Nanobody substitutions against a GH146 substrate-binding domain

The target is the glycoside hydrolase GH146 substrate-binding domain-containing protein from Planctomycetota.

Target sequence: MTLEQWQTREKQLAEEIAREKELKARTVDEVHIGREQNERDHNLKGENTASGDFGNRRWRHADNGGWFAFDLKVLPDQPQELLVTYWGSDGGNRVFDILIDGVKLTTQRLQNNKPEVFYDQSYPLPEDMTKGKSKVTVRFQAQTRDATAGGIFGLRILKAAGK

Starting nanobody, numbered sequentially: QVQLQESGGGLVQAGGSLRLSCAASGRISSSGTTGWFRQAPGKEREFVAAIDYGGSRTKYVDSVKGRFTISRDNSKNTVYLEMNSLKPEDTAVYYCGATGSPYGLPVRPSEYEYWGQGTQVTVSS

All structures and binding effects here are model predictions, and experiments might show something different.

The starting nanobody is our reference, and the first design adds S29T and P102K. Ser29, in CDR1, hydrogen bonds to the target's Glu116, while Pro102, in CDR3, rests against its Phe54 and Trp87. Predicted affinity decreases sharply, and no reliable pose emerges. Lysine probably suits that aromatic surface poorly, though either substitution could be responsible.

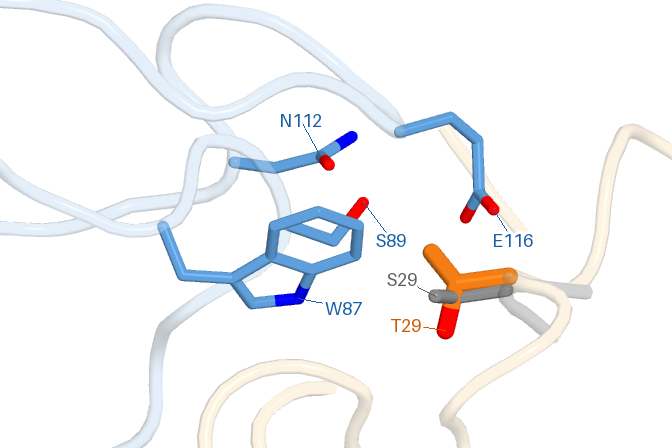
S29T overlaid on the reference pose near Trp87 and Glu116, with the old side chain gray, the new one orange and target residues blue. These views use one predicted model apiece and draw its polar contacts as dashes; the text follows the consensus of the predictions, so the two can differ.

Next come G100P and S101T in CDR3. The backbone of Gly100 hydrogen bonds to the target's Trp87, and Ser101 to its Asp90 and Gly91 backbone. The modelled interface deteriorates badly, leaving the nanobody's placement uncertain. Proline restricts the backbone and threonine adds a branch, so either might distort the loop.

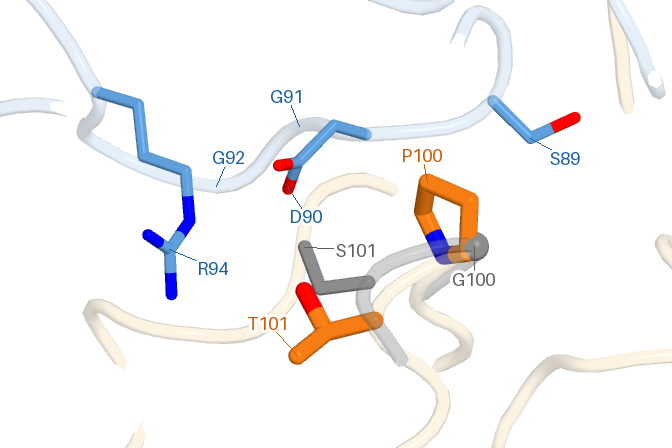
G100P and S101T on the reference pose, near the target's Asp90 and Gly91.

S29N alone changes a serine bonded to the target's Glu116. Computed binding goes down steeply, with no dependable pose. Asparagine can also donate hydrogen bonds, so the difficulty may be size or geometry.

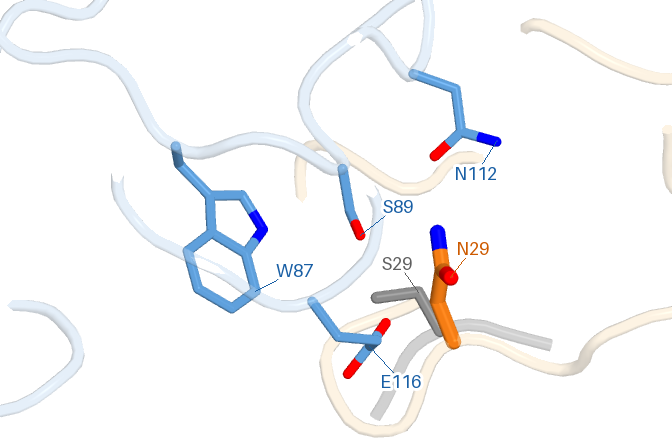
S29N on the reference pose, near the target's Asn112 and Glu116.

S31N replaces a CDR1 serine that touches the target's Phe54 and Trp87 and hydrogen bonds to the latter. This design is predicted to bind worse. Asn31 keeps only the Phe54 contact, while Ser30 loses a hydrogen bond to the target's Glu116 and Tyr103 loses one to its Gly151 backbone. The larger side chain seems to shift the fit beyond its own site.

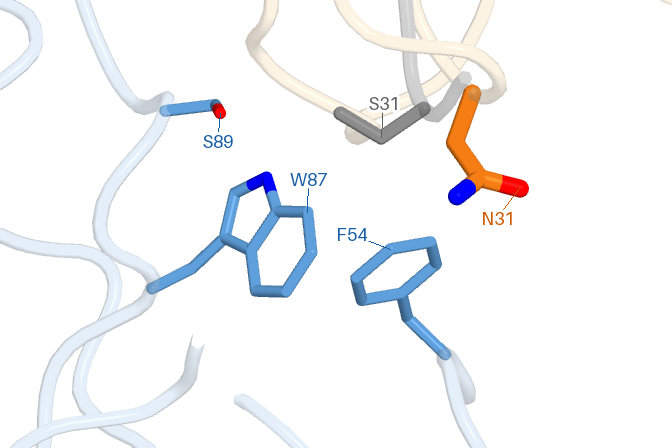
S31N beside the target's Phe54, Trp87 and Ser89.

G100E and S101A revisit the pair bonded to the target's Trp87, Asp90 and Gly91. They are expected to reduce affinity greatly, and the complex cannot be modelled with confidence. Alanine lacks serine's hydroxyl, and glutamate brings bulk and negative charge near Asp90; both could contribute.

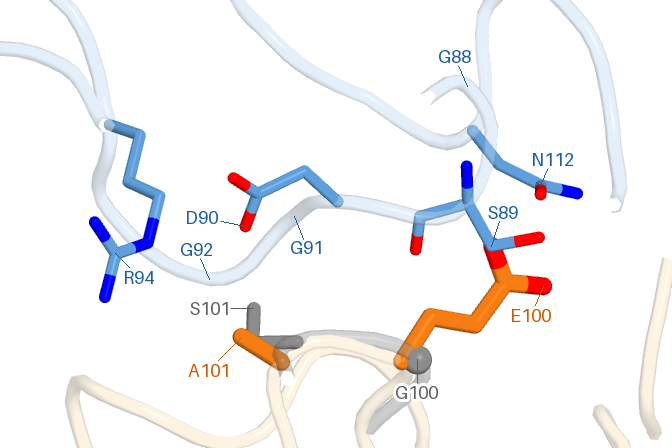
G100E and S101A on the reference pose, near the target's Ser89, Asp90 and Gly91.

Another design combines S31F with S110D. Ser31 lies against the target's Phe54 and Trp87, and Ser110, in CDR3, makes a backbone-to-backbone hydrogen bond with its Asn93. Predicted affinity decreases heavily, without a trustworthy pose. Phenylalanine may be too large here despite its aromatic neighbors, but its effect is entangled with the aspartate's.

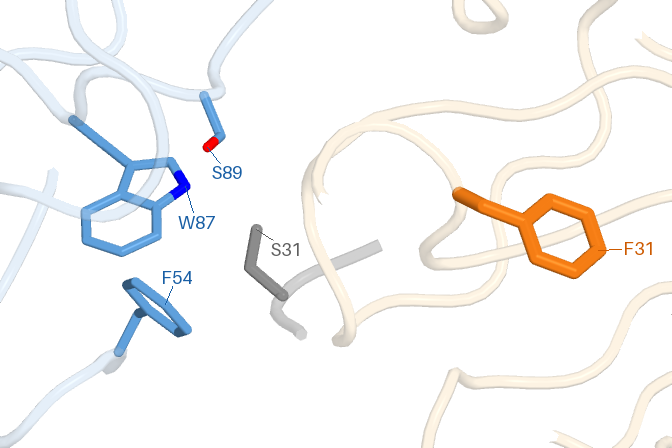
S31F on the reference pose, beside the target's Phe54 and Trp87.

Y103M and E113W both alter CDR3. Tyr103 nestles among the target's Trp59, His61, Asp90, Arg94, Gly151 and Phe153, hydrogen bonding to Asp90 and the Gly151 backbone. Glu113 touches the target's Gly91 and bonds to its Gly92 backbone. The design is predicted to bind far worse, and its pose is unresolved. Losing tyrosine's ring and hydroxyl is a plausible cause, as is tryptophan's bulk.

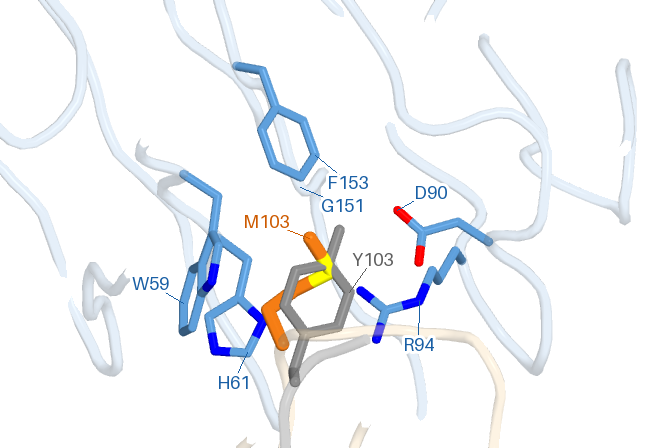
Y103M among the target's Trp59, His61, Asp90 and Phe153.

S110D now appears alone, at the serine whose backbone pairs with the target's Asn93. Computed binding goes down drastically, again with no credible pose. Aspartate could in principle keep a backbone bond, so repulsion from the target's nearby Asp146 is a likelier explanation. This substitution could account for the earlier result with S31F.

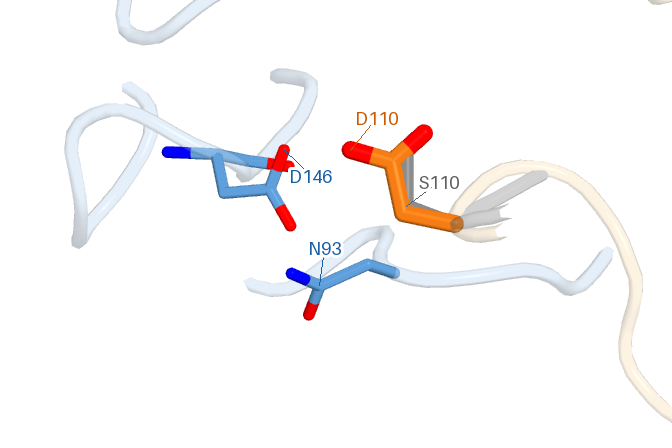
S110D on the reference pose, near the target's Asn93 and Asp146.

G100V and S101T change the residues bonded to the target's Trp87, Asp90 and Gly91. The modelled interface deteriorates severely, and no clear placement remains. This stretch may have little spare room, although neither position has been varied alone.

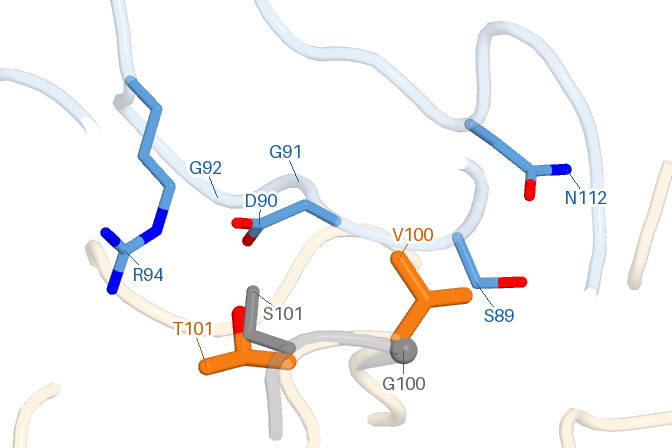
G100V and S101T on the reference pose, near the target's Asp90 and Gly91.

S30E is paired with Y103F. Ser30 hydrogen bonds to the target's Glu116 through backbone and side chain, and Tyr103 bonds to its Asp90 and Gly151. The combination is expected to reduce affinity substantially and yields no convincing pose. Glutamate would face a like charge, and phenylalanine lacks the hydroxyl; either might suffice.

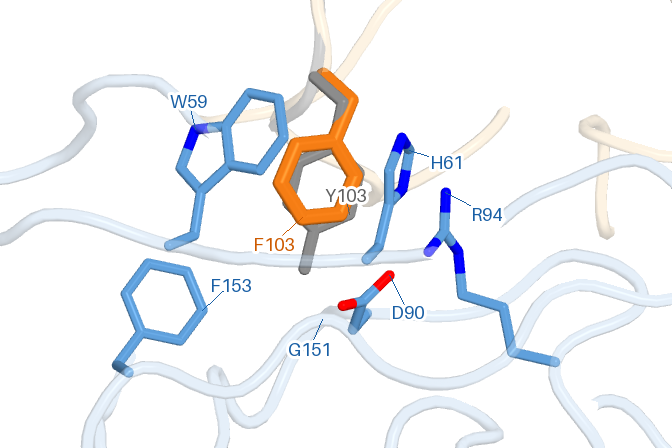
Y103F on the reference pose, among the target's Trp59, Asp90 and Gly151.

S31T and Y103G alter the serine beside the target's Trp87 and the tyrosine in its Trp59 and Phe153 pocket. Predicted affinity decreases dramatically, with the binding mode left uncertain. Glycine would leave the pocket empty, so little can be concluded about Thr31.

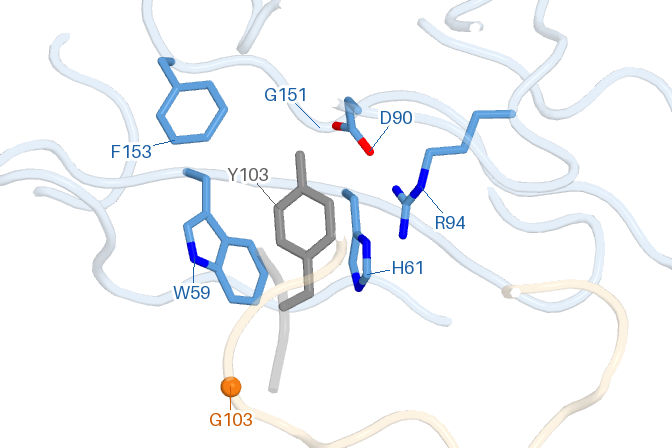
Y103G on the reference pose, among the target's Trp59, His61 and Phe153.

The following design carries S56D and E111K. Ser56, in CDR2, has no persistent contact with the target, and Glu111, in CDR3, only grazes its Gly92 and Arg94. The modelled interface improves, and this becomes the reference, with both substitutions kept. Lys111 forms a salt bridge with the target's Asp63 and a hydrogen bond to its Thr148, while Asp56 stays out of contact. Reversing the charge beside an acidic patch probably explains the gain, though it is not tested separately.

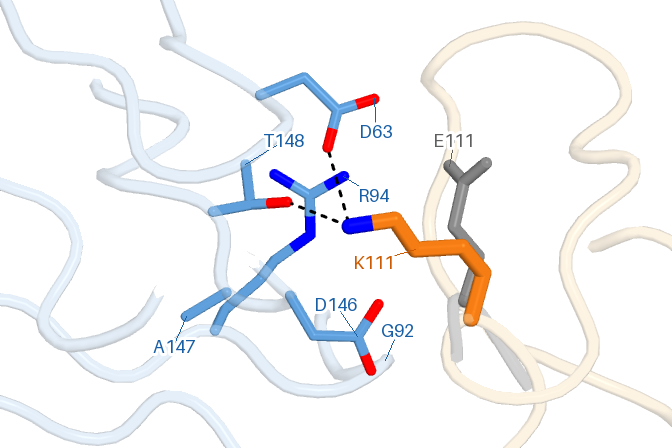
E111K near the target's Asp63, Asp146 and Thr148.

G54S changes a CDR2 glycine with no lasting target contact. Computed binding is essentially unchanged. Ser54 makes no stable contact either, presumably because it lies too far away, and the reference keeps glycine.

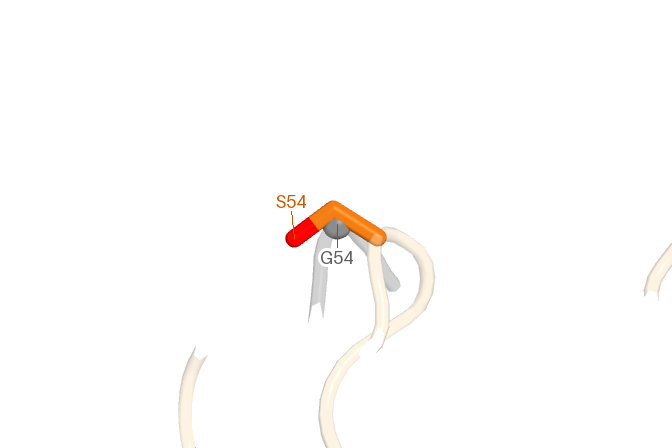
G54S, with no target residue close enough to draw.

Y103S alone replaces the tyrosine lodged among the target's Trp59, His61 and Phe153. This design is predicted to bind much worse, with no reliable pose. Serine keeps a hydroxyl, but is probably too short to fill the pocket or reach the target's Asp90.

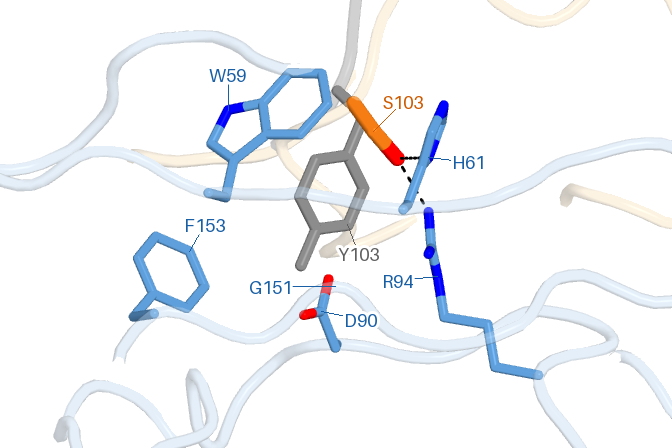
Y103S among the target's Trp59, His61, Asp90 and Phe153.

E113D shortens the side chain that touches the target's Gly91 and bonds to its Gly92 backbone. Predicted affinity increases, and the substitution joins the reference. Asp113 retains those contacts, and Lys111 gains a hydrogen bond to the backbone of the target's Asp146. A shorter acid may let the loop settle closer, though its own contacts do not explain the gain.

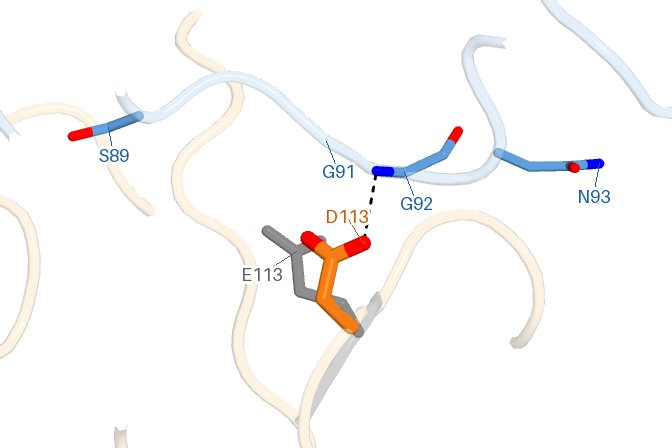
E113D beside the target's Gly91, Gly92 and Asn93.

K111L replaces the lysine that engages the target's Asp63, Asp146 and Thr148. Computed binding goes down sharply. Leu111 merely brushes the target's Gly92 and Thr148, and backbone bonds gained by Arg108 to its Asp146 and by Ser110 to its Asn93 do not compensate. Like the original glutamate, leucine cannot form a salt bridge with Asp63, which supports the value of positive charge here.

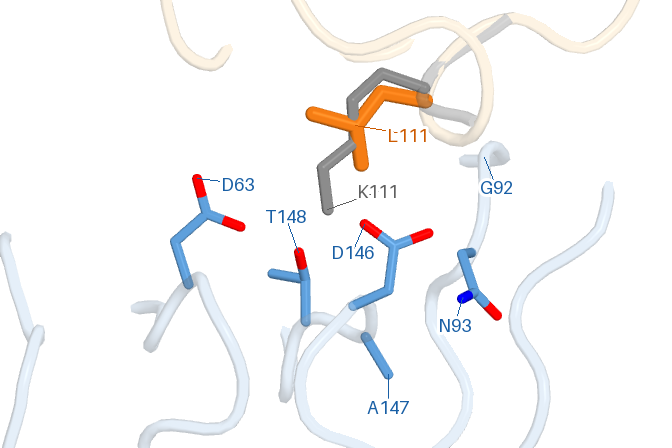
K111L near the target's Asp63, Asp146 and Thr148.

The best design overall carries S56D, E111K and E113D. It is predicted to bind better than the start, with moderate confidence in the modelled interface.

Final sequence: QVQLQESGGGLVQAGGSLRLSCAASGRISSSGTTGWFRQAPGKEREFVAAIDYGGDRTKYVDSVKGRFTISRDNSKNTVYLEMNSLKPEDTAVYYCGATGSPYGLPVRPSKYDYWGQGTQVTVSS

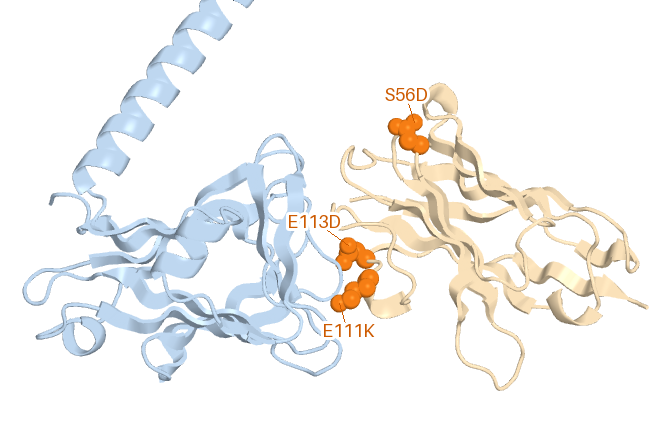
The final complex, with the target pale blue, the nanobody pale orange and the substituted side chains as orange spheres.

Against this target, the predictions favor a CDR3 with Tyr103 filling the pocket around the target's Trp59, His61 and Phe153 and bonding to its Asp90. They also favor positive charge facing the target's Asp63 and Asp146, supplied in the final model by Lys111 and Arg108, and a short acid at binder position 113 beside the target's Gly91 and Gly92. Small hydrogen-bonding serines suit binder positions 29 to 31, against the target's Glu116, Trp87 and Phe54. Gly100, Ser101 and Pro102 appear worth keeping, though they were changed only in combinations.

The predictions argue against asparagine at binder position 29 or 31, a small residue at 103, aspartate at 110, and glutamate or leucine at 111. The sampled CDR2 positions, 54 and 56, offer no steady hold on the target.